The binder covers two neighbouring patches on shikimate kinase from Paenibacillaceae. One is a helical stretch that exposes proline, alanine and phenylalanine side chains. The other mixes leucines with positively charged arginines.

Target sequence: MKGRNVVLIGPMGTGKSTVGKALAEKLGWTFIDTDAVIEKKAGATIPAIFAQQGEPAFRSLESETIVEALQGEQRIVSTGGGAVLAEQNRDAMKAGGFVVALRATEETIISRVGNDDNRPLLQGNAAERVRRLLEERKHAYDFADAMVDTTDKPVEDIVEWIASRLPGGEA

Starting binder, a three-helix protein of 65 residues: MKEKLTLEQWKNLGKRFQDFVDNGDDESADFLLYIVDKAPPDEENEGYQAFNKLKEKYLKRLAAQ

This is the structural model for those sequences.
Amino acid sequence: MKGRNVVLIGPMGTGKSTVGKALAEKLGWTFIDTDAVIEKKAGATIPAIFAQQGEPAFRSLESETIVEALQGEQRIVSTGGGAVLAEQNRDAMKAGGFVVALRATEETIISRVGNDDNRPLLQGNAAERVRRLLEERKHAYDFADAMVDTTDKPVEDIVEWIASRLPGGEA
Amino acid sequence: MKEKLTLEQWKNLGKRFQDFVDNGDDESADFLLYIVDKAPPDEENEGYQAFNKLKEKYLKRLAAQ
Repeated sequence: MKGRNVVLIGPMGTGKSTVGKALAEKLGWTFIDTDAVIEKKAGATIPAIFAQQGEPAFRSLESETIVEALQGEQRIVSTGGGAVLAEQNRDAMKAGGFVVALRATEETIISRVGNDDNRPLLQGNAAERVRRLLEERKHAYDFADAMVDTTDKPVEDIVEWIASRLPGGEA
Repeated sequence: MKEKLTLEQWKNLGKRFQDFVDNGDDESADFLLYIVDKAPPDEENEGYQAFNKLKEKYLKRLAAQ
């Protein structure tokens, strides 16, 4: 059951998408980014969903998307950093896959967020905002089945580590 | 490329943001800023310009505390 899918959780800037895509390639599995699926289902970007419908609508779509993604198998499911805050999402993740939390040092996360071309409105206090978010969520990922620090590690090593820990997985 | 938000969408985000700030709900305000950071910049959009002024005022207030 747990070995049929992998769920990647963790804050922004820890490498979920990069690791997730590489793991899917290694296993011959499907990579699913739940934020991308939410946007496809809504026909709108996440900022647009917030603009028109607010956070509760986004969280409802997020929960639906997680449940649907984990009904299948051979999927690497990457989630938004806040998806773990809802108990129903944590329950779905634990029931539907092997949950791996990605970590990185605060410095590494701040550096990656600060240099990300996808942060067009961030100005000034980005580091302080990231620090506040990380503190608020410092225990949010503790329910994971495994935890890996991505700081200064090659993606291939992270992927091999995860693959070697899959329940029942010799692949 | 991701689609730019419309003027109306930027106005709605500004209204939601200011409501959070006015109510002292800094946690919701900060999360909204994080989400808005995913939107493409639109320097010619008056709603984007207005949003940035609200954001700058909020961040300056926090820094003065």

The structures and effects on binding described here are a prediction model's plausible estimates, not measurements.

At the start, the binder's helix 1 lies against target F50 and A51, helix 2 spans both patches, and helix 3 passes target R129. Each variant is made from and compared with the reference, the best design so far.

## Variant 1: L7E, E27F, D37E

Together, L7E, E27F and D37E are predicted to be tolerated, leaving the reference unchanged. Binder position 7, in helix 1, has no steady contact either way. In helix 2, F27 replaces a like-charge pairing with target E136 by packing against target L133, E136 and R137, while E37 keeps the salt bridge to target R129. The extra packing brings no net gain in this combination.

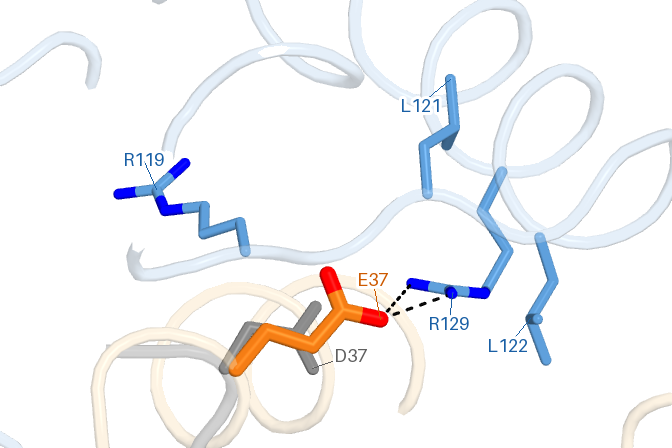
Binder edit D37E, with the old side chain in gray, the new one in orange, and target R119, L121, L122 and R129 in blue. Only one of the repeated predictions is pictured each time, with dashes for its possible hydrogen bonds; the text goes by what most predictions agree on, which may be fewer bonds.

## Variant 2: Y48L, K55R

With Y48L and K55R in helix 3, the design ranks about level, and neither edit is kept. Binder L48 reaches target L121, where the tyrosine had no steady partner. Binder R55 hydrogen-bonds to the same leucine's backbone, whereas the lysine sat near the positive target R129. Contacts also shift elsewhere, so gains and losses may cancel.

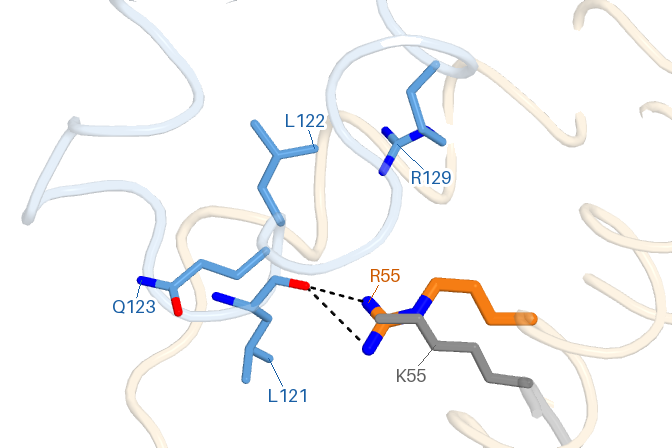
Binder edit K55R beside target L121, L122, Q123 and R129.

## Variant 3: L5T

L5T is predicted to be severely damaging and is discarded. Binder L5, in the loop before helix 1, rests on target P47 and A48. With threonine there, the binder cannot be placed reliably, which suggests that a short, polar side chain covers this nonpolar spot poorly.

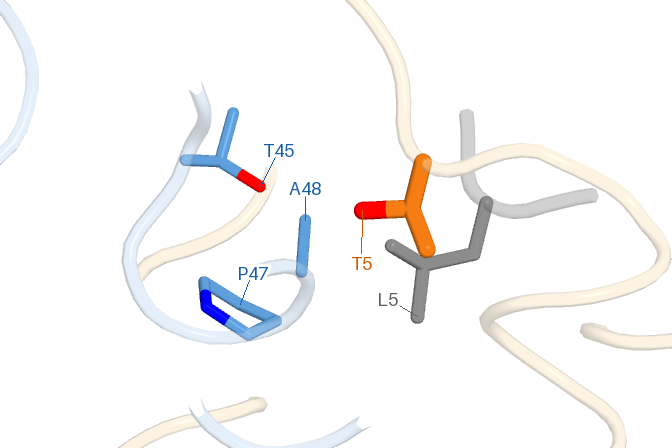
Binder edit L5T beside target T45, P47 and A48.

## Variant 4: R16G, A39L

The pair R16G and A39L ranks far lower and is dropped. In the reference, binder R16 in helix 1 hydrogen-bonds to the backbone of target F50, A51 and Q52, and the binder's loop residue A39 touches target P47. The variant's placement is uncertain. Glycine removes the bonding side chain and may loosen the helix, but the larger leucine could share the blame.

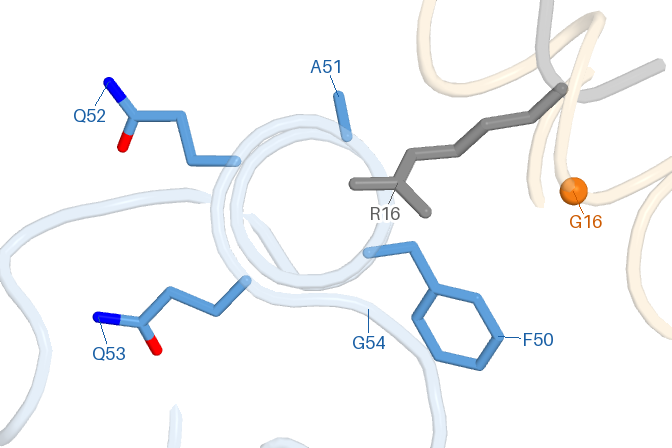
Binder edit R16G beside target residues F50 through G54.

## Variant 5: Q9F

Q9F, in helix 1, is predicted to be damaging and is not kept. The binder's glutamine lies against target A51, while the phenylalanine variant has no dependable bound arrangement. A rigid ring may fit poorly here.

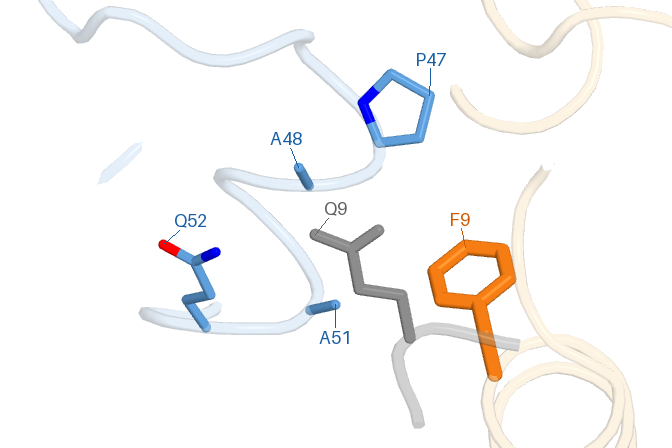
Binder edit Q9F beside target P47, A48, A51 and Q52.

## Variant 6: N52Q

N52Q is predicted to be tolerated, and the reference stands. Neither amide at this helix 3 position engages the target consistently, in keeping with the neutral result.

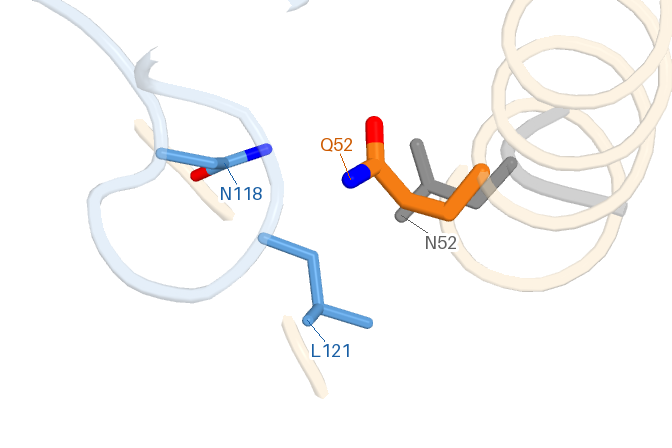
Binder edit N52Q with target N118 and L121.

## Variant 7: Q9M

Q9M ranks higher and becomes the reference. Where the binder's glutamine met only target A51, methionine lies across target A48, A51 and Q52. Its flexible, nonpolar chain probably follows this surface better than either an amide or a phenyl ring.

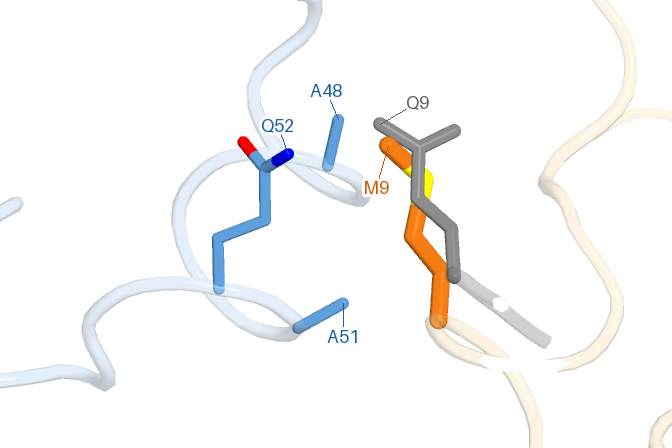
Binder edit Q9M beside target A48, A51 and Q52.

## Variant 8: D37W, P41L, K55R

Combining D37W, P41L and K55R is predicted to be damaging, so all are dropped. Binder W37 gives up the salt bridge to target R129 for contacts with target V113, R119 and L122. The binder's loop residue L41 newly reaches target R119 and P120, and its R55 again engages target L121. The added packing may not repay the lost charge pair, though no edit is isolated.

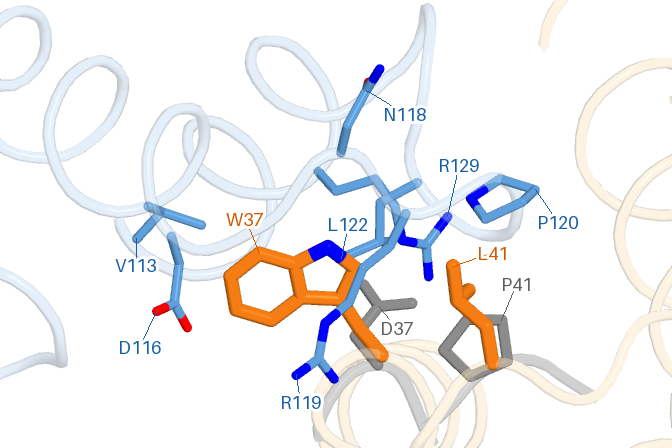
Binder edits D37W and P41L among target residues including V113, R119, P120, L122 and R129.

## Variant 9: S28R, L59D

S28R with L59D is predicted to be advantageous, and both carry forward. Binder R28, in helix 2, forms a salt bridge with target E55, where serine had no lasting contact. In helix 3, binder L59 only grazed target N125, whereas D59 sits against it and pairs with target R129. Charge complementarity is the likely benefit, from either edit or both.

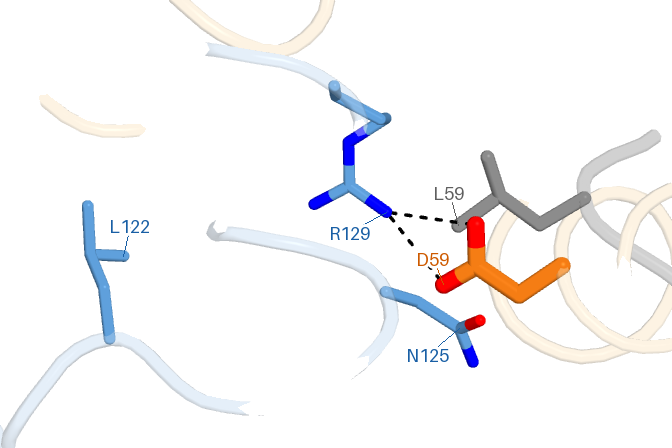
Binder edit L59D beside target L122, N125 and R129.

## Variant 10: M9F, K38L

The variant carrying M9F and K38L ranks far lower and is set aside. It replaces the methionine spanning target A48, A51 and Q52, and a helix 2 lysine that brushes target P47 and R119. No reliable placement emerges. The result agrees with the earlier phenylalanine at binder position 9, although K38L may contribute.

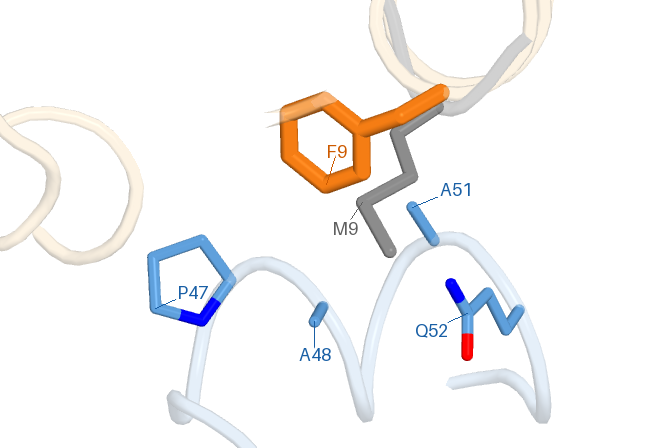
Binder edit M9F beside target P47, A48, A51 and Q52.

## Variant 11: L62V

L62V, in helix 3, ranks about the same and is not adopted. The binder's leucine leans on target R132, which the shorter valine scarcely reaches, so that packing appears to matter little.

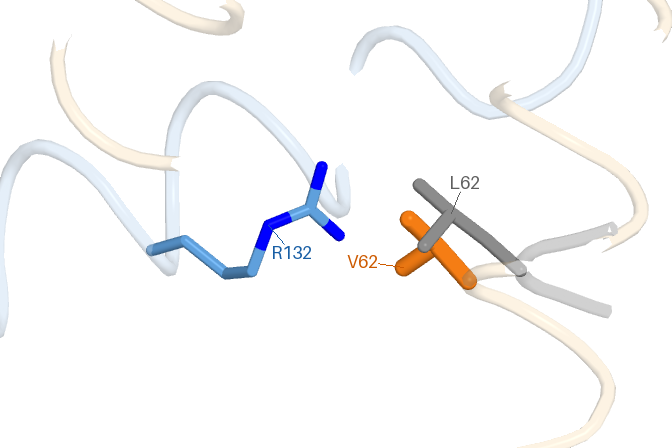
Binder edit L62V beside target R132.

## Variant 12: F31Y, A39R

F31Y and A39R together are predicted to be severely damaging and are discarded. Binder F31, in helix 2, contacts target F50, E55, R59 and L133, but tyrosine retains only F50. Binder R39 still meets target P47, while binder L32 and I35 lose packing on that patch. Either the added hydroxyl or the bulky arginine could be displacing the helix.

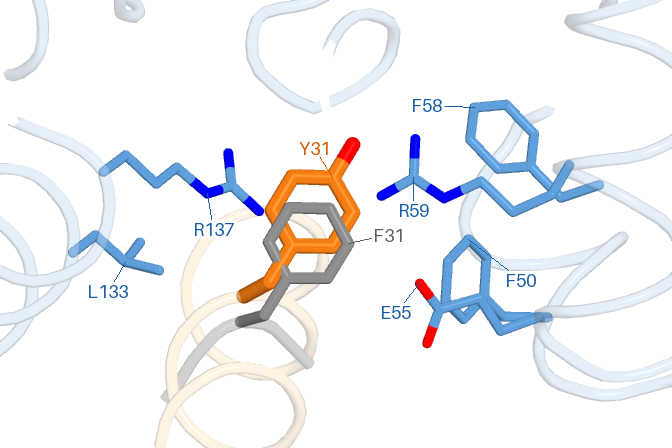
Binder edit F31Y beside target F50, E55, F58, R59, L133 and R137.

## Variant 13: M9N, L13F

With M9N and L13F in helix 1, the design ranks far lower, and the reference holds. Binder N9 keeps only target A51 of the methionine's partners. Binder F13 adds target P47 to the leucine's contacts with F50 and A51, but binder L32 leaves target F50. Lost coverage at position 9 and crowding at position 13 are both plausible causes.

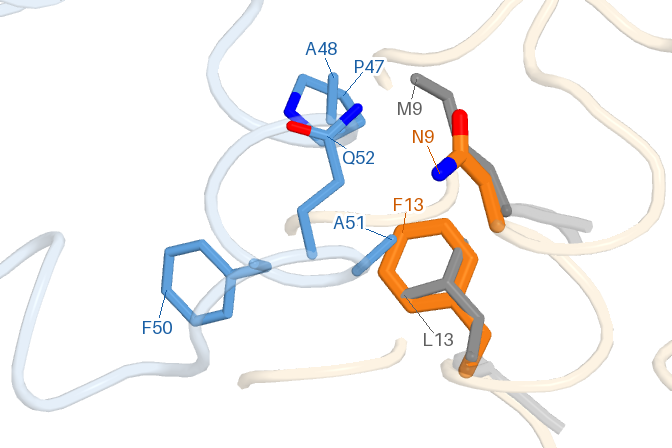
Binder edits L13F and M9N beside target P47, A48, F50, A51 and Q52.

## Variant 14: E27G, L33I, Y34F

The helix 2 edits E27G, L33I and Y34F rank higher as a set and enter the reference. Binder G27 removes a negative charge near target E136, and I33 preserves packing on target R129. Binder Y34 touched target M12 and L133, while F34 also reaches target L122, R129 and V130. Losing the hydroxyl may let the ring settle among these largely nonpolar groups, though relief of repulsion could matter too. Binder W10 and D37 also gain contacts with target L121.

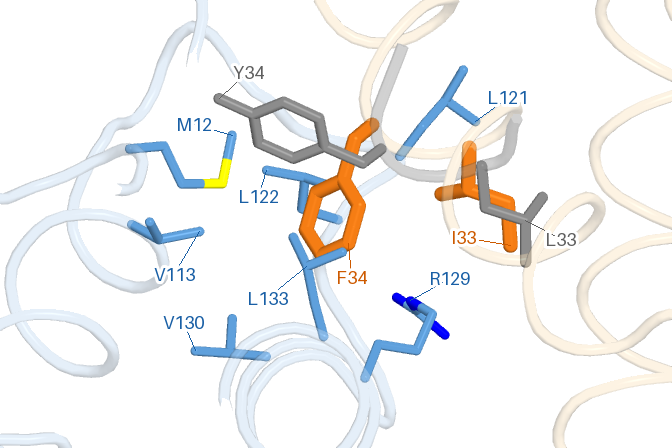
Binder edits Y34F and L33I among target residues including M12, L122, R129, V130 and L133.

## Variant 15: R16K, F31N, F51E

The combination of R16K, F31N and F51E is predicted to be severely damaging and is not kept. Binder K16 touches target A51 but lacks arginine's hydrogen bonds to the target backbone. Binder N31 only skims target F50, E55 and R59, and E51, in helix 3, loses the phenylalanine's contact with target L121. Every helix gives something up, so the cost cannot be assigned to one edit.

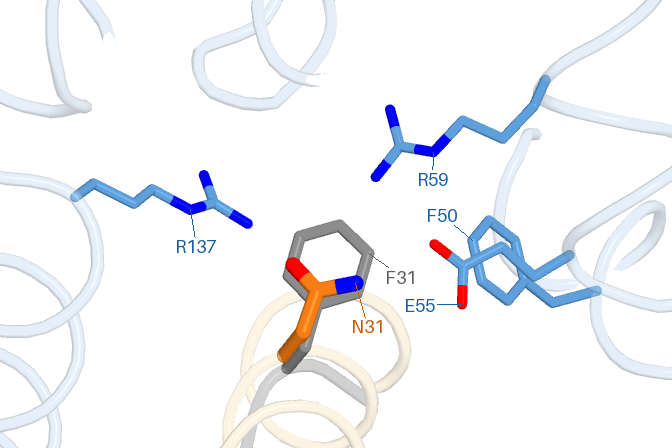
Binder edit F31N beside target F50, E55, R59 and R137.

## Variant 16: F34A, I35L

F34A with I35L ranks lower, leaving the reference in place. Binder A34 vacates the site the ring filled, keeping only a faint contact with target M12. Binder L35 retains target I46 and F50 and adds P47. The missing ring is the likelier cause, although the edits are not separated.

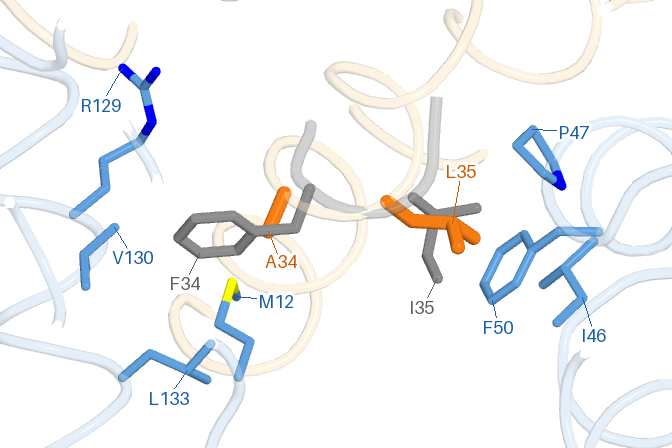
Binder edits F34A and I35L among target residues including M12, I46, P47, F50 and L133.

## Variant 17: V36A, L62R

V36A and L62R are predicted to be advantageous together and are both kept. Binder A36, in helix 2, largely withdraws from target L121, on which valine rested. Binder R62 lies against target R132, which leucine hardly reached in the reference, but this brings like charges together. Binder I35 regains target P47, while binder F31 loses target E55 and R59. These contacts do not clearly explain the gain.

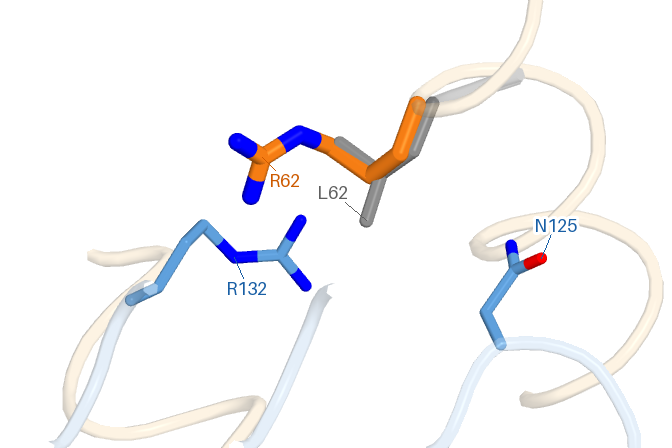
Binder edit L62R beside target N125 and R132.

## The resulting design

Variant 17 is the best overall and ranks far higher than the start, with a confidently predicted interface. It carries Q9M, E27G, S28R, L33I, Y34F, V36A, L59D and L62R.

Final sequence: MKEKLTLEMWKNLGKRFQDFVDNGDDGRADFLIFIADKAPPDEENEGYQAFNKLKEKYDKRRAAQ

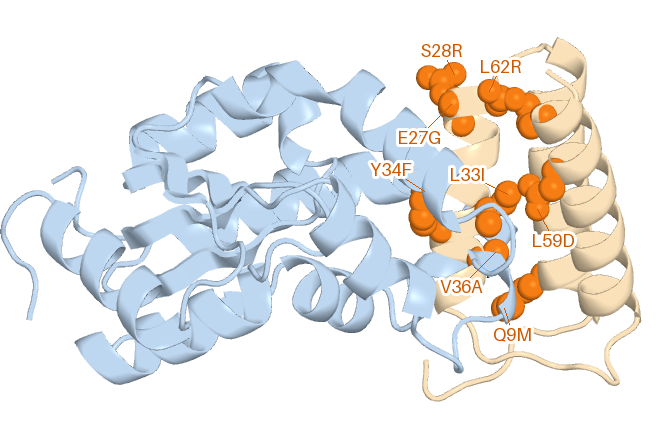
The final complex, with the target in pale blue, the binder in pale orange, and side chains that differ from the start as orange spheres.

On the target patch from I46 to Q52, the predictions favor nonpolar cover from binder L5, L13, F31 and I35, a flexible methionine at position 9, and R16 to hydrogen-bond with the target backbone. On the other patch, they favor binder F34 among target M12, L122, V130 and L133, with binder aromatics W10, Y48 and F51 around target L121. Acidic side chains complement the arginines there: in the final model, binder D30, D37 and D59 pair with target R132, R119 and R129, respectively.

The clearest things to avoid in the binder are threonine at position 5 and phenylalanine at position 9. Combined edits also argue against replacing R16, making position 31 more polar, shrinking F34, or trading the acid at position 37 for bulk. Extra contacts alone do not reliably raise the ranking, and the predictions favor side chains that match the local shape and polarity.